# Reading a minibinder interface, one side chain at a time

Our target was a YbhB/YbcL family Raf kinase inhibitor-like protein.

Target sequence: MIPDDSGDRRSGLTLRSPAFDKGRPIPRKHGYTTDNVSPPLEISGVPADAASVALVMDDPDAMKPAGKIWDHWVVWNIDPETTDIAAGEVPAGATEGANDYGERGYGGPNPPDGEHTYRFVLYALDTTLDLGVGATKADLKKAISGHVLAETQLTGTYAP

Starting minibinder sequence: QRERAKRLLREIAEALGVSEAEAFYRIFNVSEALREALKREDVGEEEKRIARRIIRAIRDFFRYFF

A model of the two together, with the target as the first chain:
Amino acid sequence: MIPDDSGDRRSGLTLRSPAFDKGRPIPRKHGYTTDNVSPPLEISGVPADAASVALVMDDPDAMKPAGKIWDHWVVWNIDPETTDIAAGEVPAGATEGANDYGERGYGGPNPPDGEHTYRFVLYALDTTLDLGVGATKADLKKAISGHVLAETQLTGTYAP
Amino acid sequence: QRERAKRLLREIAEALGVSEAEAFYRIFNVSEALREALKREDVGEEEKRIARRIIRAIRDFFRYFF
Repeated sequence: MIPDDSGDRRSGLTLRSPAFDKGRPIPRKHGYTTDNVSPPLEISGVPADAASVALVMDDPDAMKPAGKIWDHWVVWNIDPETTDIAAGEVPAGATEGANDYGERGYGGPNPPDGEHTYRFVLYALDTTLDLGVGATKADLKKAISGHVLAETQLTGTYAP
Repeated sequence: QRERAKRLLREIAEALGVSEAEAFYRIFNVSEALREALKREDVGEEEKRIARRIIRAIRDFFRYFF
């Protein structure tokens, strides 16, 4: 009997940005105190059976100065055929949740104590999500449990 | 503004006898608790108005971080 080999380890899910290379500085205009515009993103390798895509941006380096990971951007129900997300835009049909600034949508980097590394985590999901507007990263993470087909991340840095 | 916000955080931490990270986390939790109180029907409108003012002040403080 040949095992059925389906799953996310063969998806090739990739997240990148035309504005910065992985691990490199996020341009100043994407900062909270500058233009506060979400960076452009490019997605490839979404599994053919995905029903939606979700995206989380957070700052784990905030754990030391704030006692928690700081959640910057939460987005769900991105159309799985999406290949490009333009700067400052959210794909039609997608919903933005609450960030830790207490705002809905994108809140950019503003590290107080030196350079931080920010994570953009992308999830390909086998379902769409029925979350209310203003749902948090915690709400999203609970809702996607058991539904993740593939996961990838992009990192970028930002200094004061 | 940022230096004033950082100085305030340090003063709060010193007054509470905790680290700045713990003080920050406590301020965050106060904001969350007030947001939950706004959802309650047994909280009066005057109390809700005051809570909203405090939440805004905390949010303005957060704008200098992360």

None of these binders was made or tested, so every structure and binding effect here is a computed prediction.

## The binder's C-terminal end

Let's begin with phenylalanine 66 to tryptophan, which was flagged as probably binding far more loosely than our baseline, the starting design. The binder's Phe66 had rested against target Ala62, Pro65, Ala66, Trp70 and Pro112, while its backbone hydrogen-bonded to target His72, Tyr118 and Asn110. With tryptophan, the model could not place the binder reliably. Perhaps this design could not accommodate the larger ring, and phenylalanine stayed.

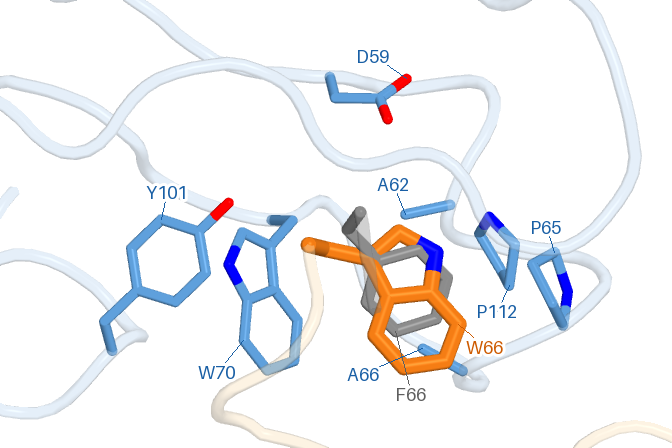
Binder phenylalanine 66 (gray) to tryptophan (orange), with target residues including Pro65, Trp70 and Pro112 in blue. In every panel, a dashed line is a polar contact in that particular model; some don't hold up in repeat predictions, and the text doesn't count them.

The short version for trial 2, tyrosine 64 to asparagine, was better predicted binding. Tyr64, on the binder's third helix, had only grazed target Asn110 and Pro112, and asparagine merely brushed Asn110. Such faint contacts did not explain the gain, but Asn64 became part of the baseline.

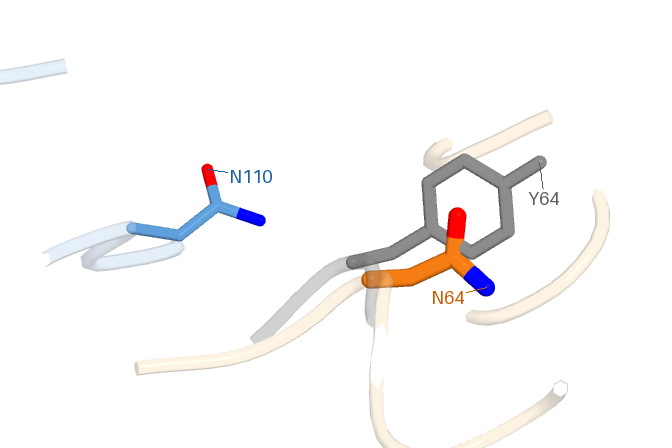
Binder tyrosine 64 to asparagine, beside target Asn110.

Trial 3 repeated phenylalanine 66 to tryptophan, now alongside Asn64. On this prediction, the mutation would make binding much weaker. In the new baseline, the binder's Phe66 had retained its partners and also reached target His116. Tryptophan again gave no dependable arrangement of the complex, so the baseline stood.

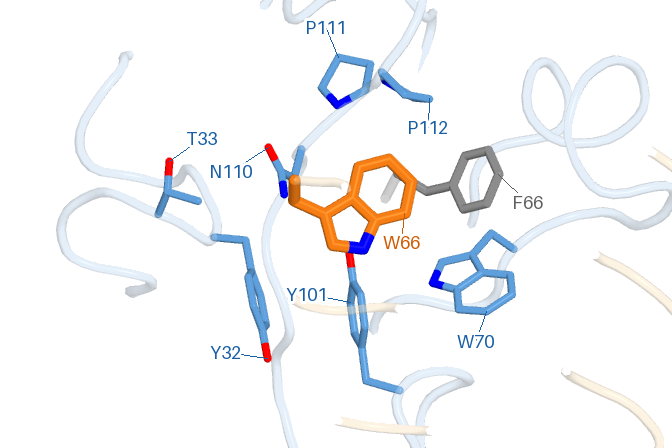
Binder phenylalanine 66 to tryptophan, overlaid on the earlier pose, near target Trp70, Tyr101 and Asn110.

From what the model said in trial 4, phenylalanine 66 to glutamine likely diminished binding. The binder adopted a different pose, in which Gln66 hydrogen-bonded to target Asn110 and the backbone of Pro111 and lay against target Pro160. These new contacts apparently did not make up for removing an aromatic ring from a largely nonpolar pocket. Phe66 was kept.

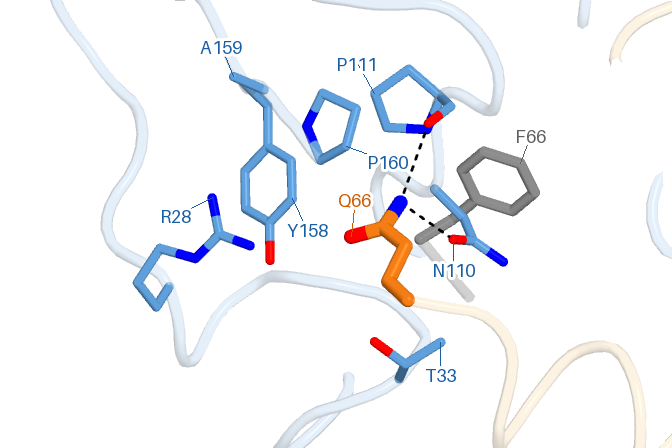
Binder phenylalanine 66 to glutamine, with the old binder overlaid on the new pose, near target Asn110, Pro111 and Pro160.

## Around target Pro65 and Trp70

Trial 5 took us to the binder's second helix. For alanine 21 to phenylalanine, the model expected binding to fall sharply. The methyl group of Ala21 had sat against target Pro65, and with a ring in its place no trustworthy complex emerged. A plausible reading is that the helix ran too close to this target loop to suit a large side chain. Alanine remained.

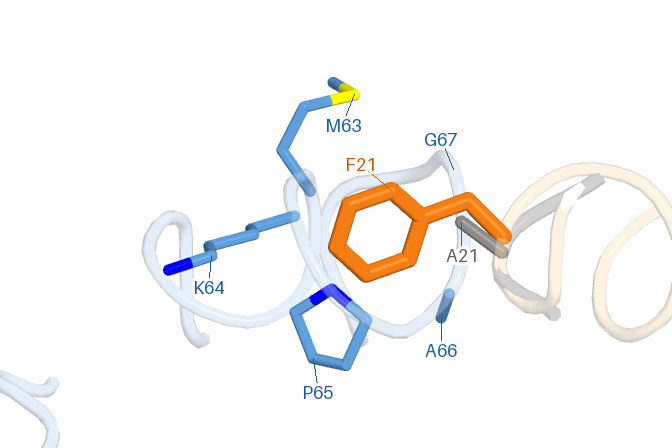
Binder alanine 21 to phenylalanine, overlaid on the earlier pose, beside target Met63 through Gly67.

Next under assessment was phenylalanine 24 to leucine, and its predicted binding was far weaker than the baseline's. Phe24, a turn further along the same binder helix, had leaned on target Ala66 and Trp70. The leucine variant could not be positioned with any certainty and was dropped. Leucine is hydrophobic too, which suggests that the size or flat face of the ring mattered here.

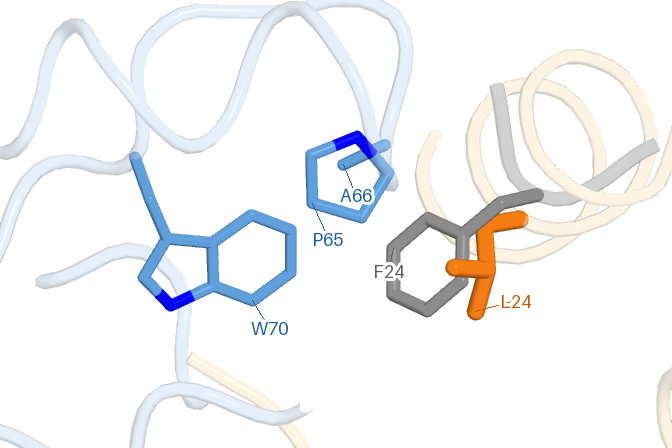
Binder phenylalanine 24 to leucine, with target Pro65, Ala66 and Trp70.

In trial 7, phenylalanine 62 to tyrosine was flagged by the model as probably looser than the baseline. This residue on the binder's third helix met target Trp70 both before and after, so the contacts offered no clear explanation. Tyrosine adds a hydroxyl, which may have been costly to shield from water without a hydrogen-bond partner. The baseline kept Phe62.

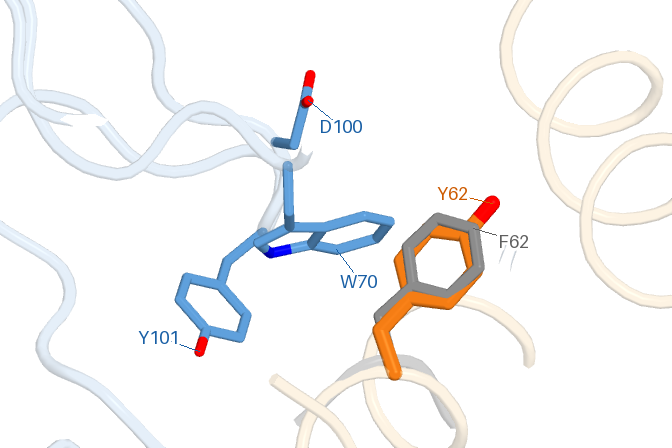
Binder phenylalanine 62 to tyrosine, with target Trp70, Asp100 and Tyr101.

## The polar contacts at target Glu103 and Asn110

For trial 8, arginine 63 to phenylalanine, the short version was much worse predicted binding. Consider what Arg63 had been doing from the binder's third helix. It formed a salt bridge with target Glu103, lay against and hydrogen-bonded to target Tyr32, and reached target Asn110 through a backbone hydrogen bond. Phenylalanine's side chain has neither charge nor hydrogen-bond donors, which may be why the model found no convincing fit. Arginine stayed.

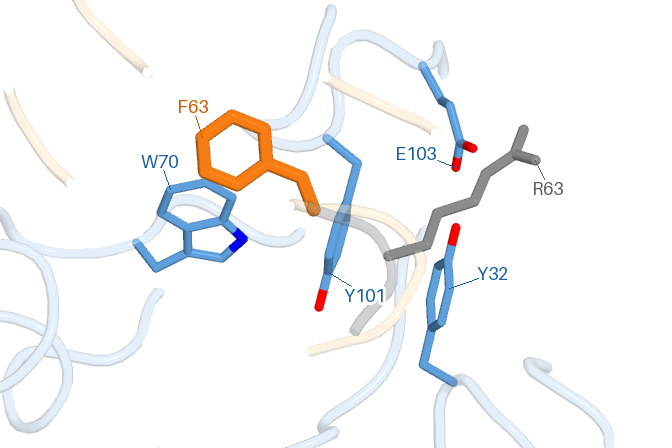
Binder arginine 63 to phenylalanine, overlaid on the earlier pose, near target Tyr32, Tyr101 and Glu103.

What about arginine 63 to tyrosine? On this prediction, it would also make binding far weaker, and it was set aside. A hydroxyl could in principle hydrogen-bond to target Tyr32 or Glu103, yet no reliable binding mode appeared. Taken together, the two aromatic replacements suggested that this spot depended on arginine's positive charge and long, flexible reach.

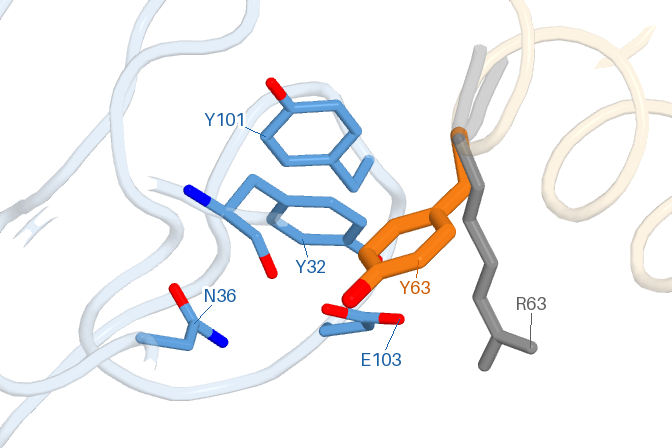
Binder arginine 63 to tyrosine, overlaid on the earlier pose, near target Tyr32, Asn36 and Glu103.

Trial 10 changed arginine 2 to glutamine on the binder's first helix, and by the model's account this likely diminished binding. Arg2 had hydrogen-bonded to target Asn110 and to the backbone of Asn110 and Pro111. The shorter, neutral glutamine only skimmed that loop. Elsewhere, binder Arg35 gained contact with target Gly102, and binder Arg59 with target Glu103, but these apparently did not compensate. Arg2 was retained.

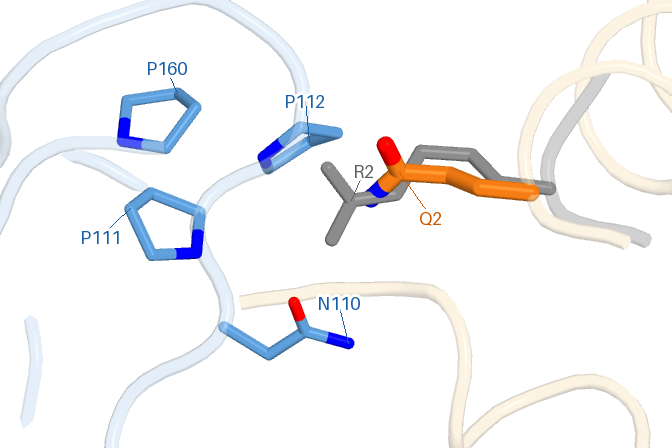
Binder arginine 2 to glutamine, with target Asn110, Pro111 and Pro112.

## The surface around target Lys68

For phenylalanine 28 to serine, in trial 11, the model expected binding to fall steeply. From the binder's second helix, Phe28 had covered target Lys68, Trp70 and Asp100. Serine is small and polar and presumably could not span that surface. The variant's placement was too uncertain to interpret, and the baseline was unchanged.

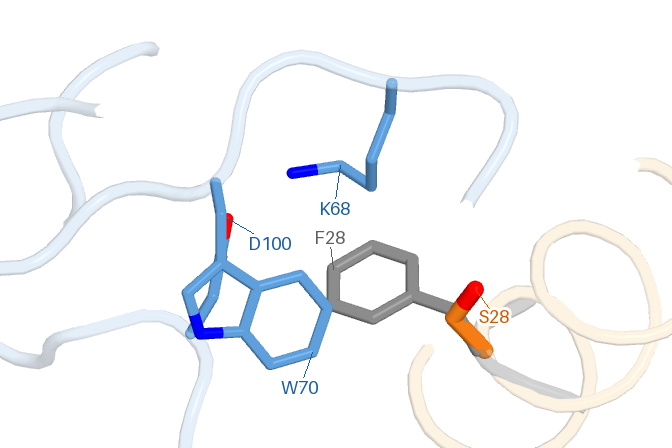
Binder phenylalanine 28 to serine, overlaid on the earlier pose, with target Lys68, Trp70 and Asp100.

It was tyrosine 25 to leucine that came up in trial 12, and its computed binding was stronger than the baseline's. Tyr25, on the same binder helix, had touched target Gly67 and Lys68. Leucine kept only the Lys68 contact, and binder Ala21 lost touch with target Pro65. Leucine may have suited the hydrocarbon stretch of the lysine, although the contacts alone did not account for the improvement. Leu25 joined Asn64 in the baseline.

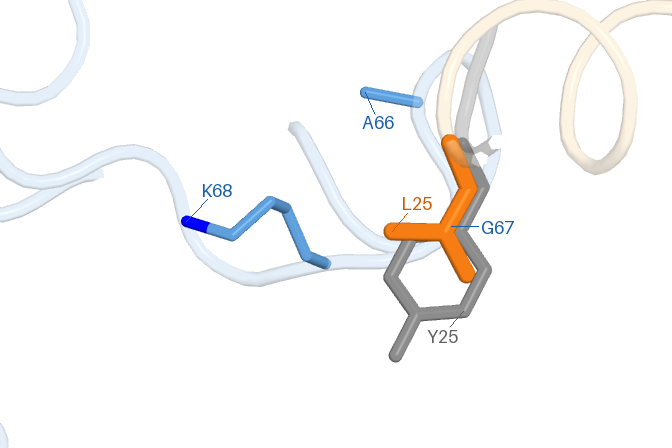
Binder tyrosine 25 to leucine, with target Ala66, Gly67 and Lys68.

## The pocket beside target Trp70 and its surroundings

In trial 13, the model flagged phenylalanine 66 to tyrosine as probably looser than this new baseline. Tyrosine preserved the pocket contacts and backbone hydrogen bonds and added target His116, while binder Ala21, Leu25 and Arg59 picked up target Pro65, Gly67 and Gly102, respectively. However, hydrogen bonds disappeared between binder Arg2 and the target's Pro111 backbone, and between the binder's Phe65 backbone and target Tyr101. Those losses, or a hydroxyl in nonpolar surroundings, may have outweighed the extra packing. The mutation was not kept.

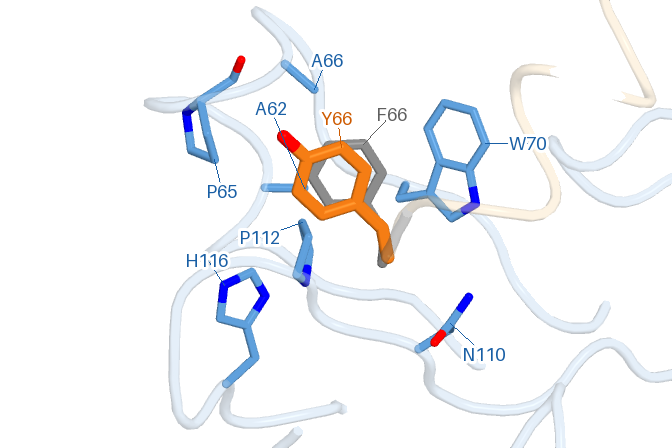
Binder phenylalanine 66 to tyrosine, with target Pro65, Trp70, Pro112 and His116.

The short version for phenylalanine 66 to asparagine was far worse expected binding. Where the binder's ring had nestled among target Pro65, Trp70 and Pro112, the small amide left the model without a settled pose. As with glutamine, a polar side chain seemed a poor substitute in this pocket, and the baseline carried on with phenylalanine.

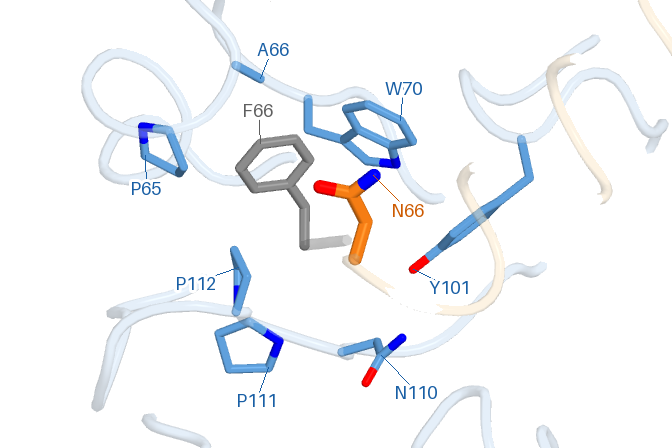
Binder phenylalanine 66 to asparagine, with target Pro65, Trp70, Asn110 and Pro112.

Trial 15 was phenylalanine 28 to glutamate, which on this prediction would make binding much weaker. You might picture glutamate pairing with target Lys68, but the binder's Phe28 had also contacted target Trp70 and the negatively charged Asp100. No credible complex was obtained, and Phe28 stayed. Since neutral serine had also fared badly, loss of the ring was a simpler explanation than charge repulsion alone.

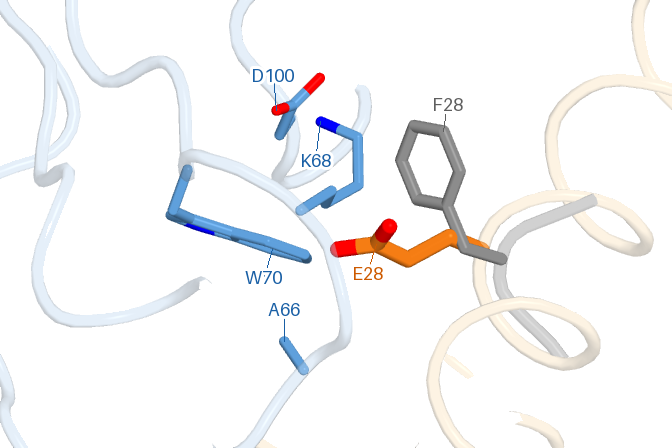
Binder phenylalanine 28 to glutamate, overlaid on the earlier pose, with target Lys68, Trp70 and Asp100.

Trial 16 was phenylalanine 66 to tryptophan again, and from what the model said, it likely enhanced binding. Trp66 kept phenylalanine's pocket contacts and backbone hydrogen bonds and extended to target His116. Binder Ala21 and Leu25 regained target Pro65 and Gly67, although binder Arg2 lost its bond to the target's Pro111 backbone. Trp66 entered the baseline.

Notice that this variant differed from the one in trial 3 only by Leu25. That smaller residue may have let the binder settle so that the broad indole ring could fit, though the uncertain earlier poses left the mechanism open.

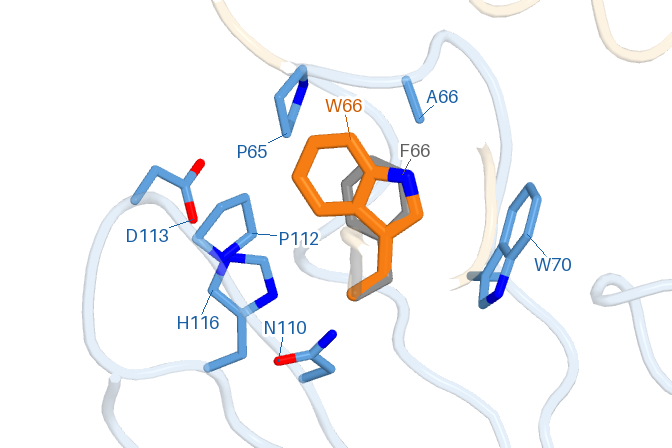
Binder phenylalanine 66 to tryptophan, with target Pro65, Trp70, Pro112 and His116.

For alanine 21 to arginine, the model expected binding to fall a long way. Arginine still touched target Pro65, added Gly67, and hydrogen-bonded to the target backbone at Met63 and Lys64, while binder Leu25 lost its contact with Gly67. Little in those contacts explained so large a drop. With phenylalanine also disfavored here, crowding was a reasonable guess, and Ala21 was kept.

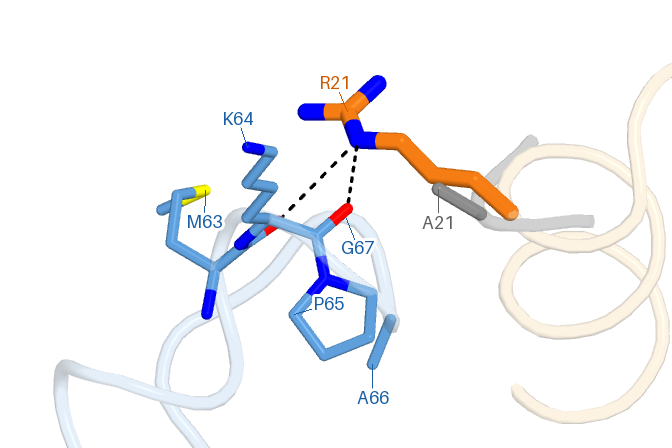
Binder alanine 21 to arginine, beside target Met63 through Gly67.

Trial 18 reassessed phenylalanine 62 to tyrosine, and its modelled binding was weaker than that of the Trp66 baseline. The binder's ring held on to target Trp70 and this time also met target Tyr101. Even so, the hydroxyl gained no hydrogen bond to the target, consistent with our earlier reading, and phenylalanine remained.

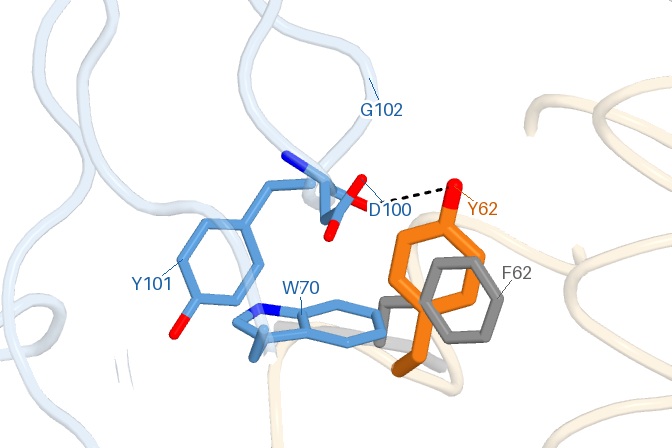
Binder phenylalanine 62 to tyrosine, with target Trp70, Asp100, Tyr101 and Gly102.

In trial 19, the model flagged tryptophan 66 to valine as probably far looser than the baseline. Valine kept target Trp70 and the backbone bond to Asn110, and gained packing and a backbone hydrogen bond with target Tyr101. It gave up the rest of the pocket, including the bonds to target His72 and Tyr118. Binder Arg59 gained a salt bridge to target Glu103, but binder Ala21, Leu25 and Phe65 each lost contact with a target partner. Though hydrophobic, valine was probably too short to fill the site, and Trp66 stayed.

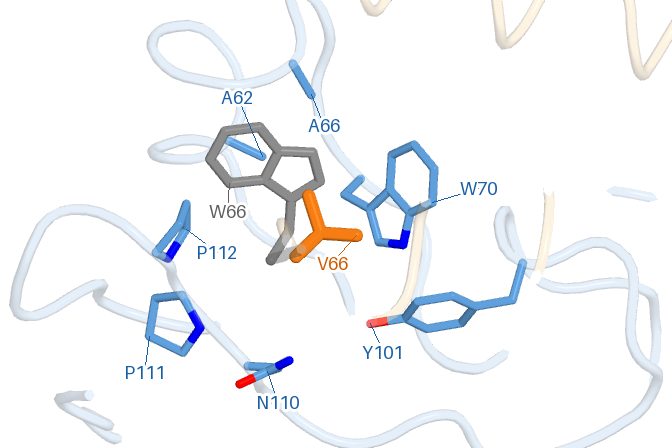
Binder tryptophan 66 to valine, with target Trp70, Tyr101, Asn110 and Pro112.

## The interface as a whole

The best design overall came from trial 16 and combined tyrosine 25 to leucine, tyrosine 64 to asparagine and phenylalanine 66 to tryptophan. It was predicted to bind far better than the start, with a confidently modelled interface.

Final sequence: QRERAKRLLREIAEALGVSEAEAFLRIFNVSEALREALKREDVGEEEKRIARRIIRAIRDFFRNFW

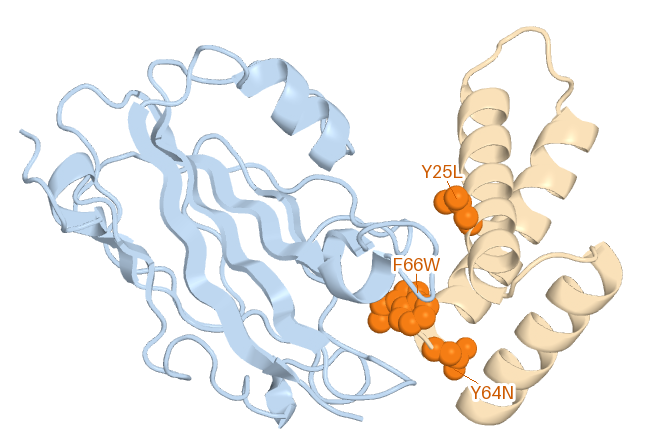
The final complex, with the target pale blue, the binder pale orange and the side chains that differ from the start as orange spheres.

So what did this target want from a binder? The predictions favored aromatic rings gathered around target Trp70, with phenylalanine at binder positions 24, 28 and 62. At binder position 66 they favored a large ring in the pocket, its backbone bonded to target His72, Tyr118 and Asn110. Tryptophan did best there, but only in the design carrying Leu25; before that, phenylalanine was far ahead.

Around this core, the predictions favored binder Arg63 against target Tyr32 and Glu103, and binder Arg2 reaching the target's Asn110 loop. They also preferred a small alanine at binder position 21, leucine over tyrosine at 25, and asparagine over tyrosine at 64.

On the binder, they argued against bulk at 21, leucine at 24, small or acidic replacements at 28, a ring hydroxyl at 62 or 66, an amide or valine at 66, and neutral substitutes for Arg2 or Arg63. Several disfavored variants had gained contacts, so the fit and chemistry of each side chain appeared to matter more than simply touching more of the target.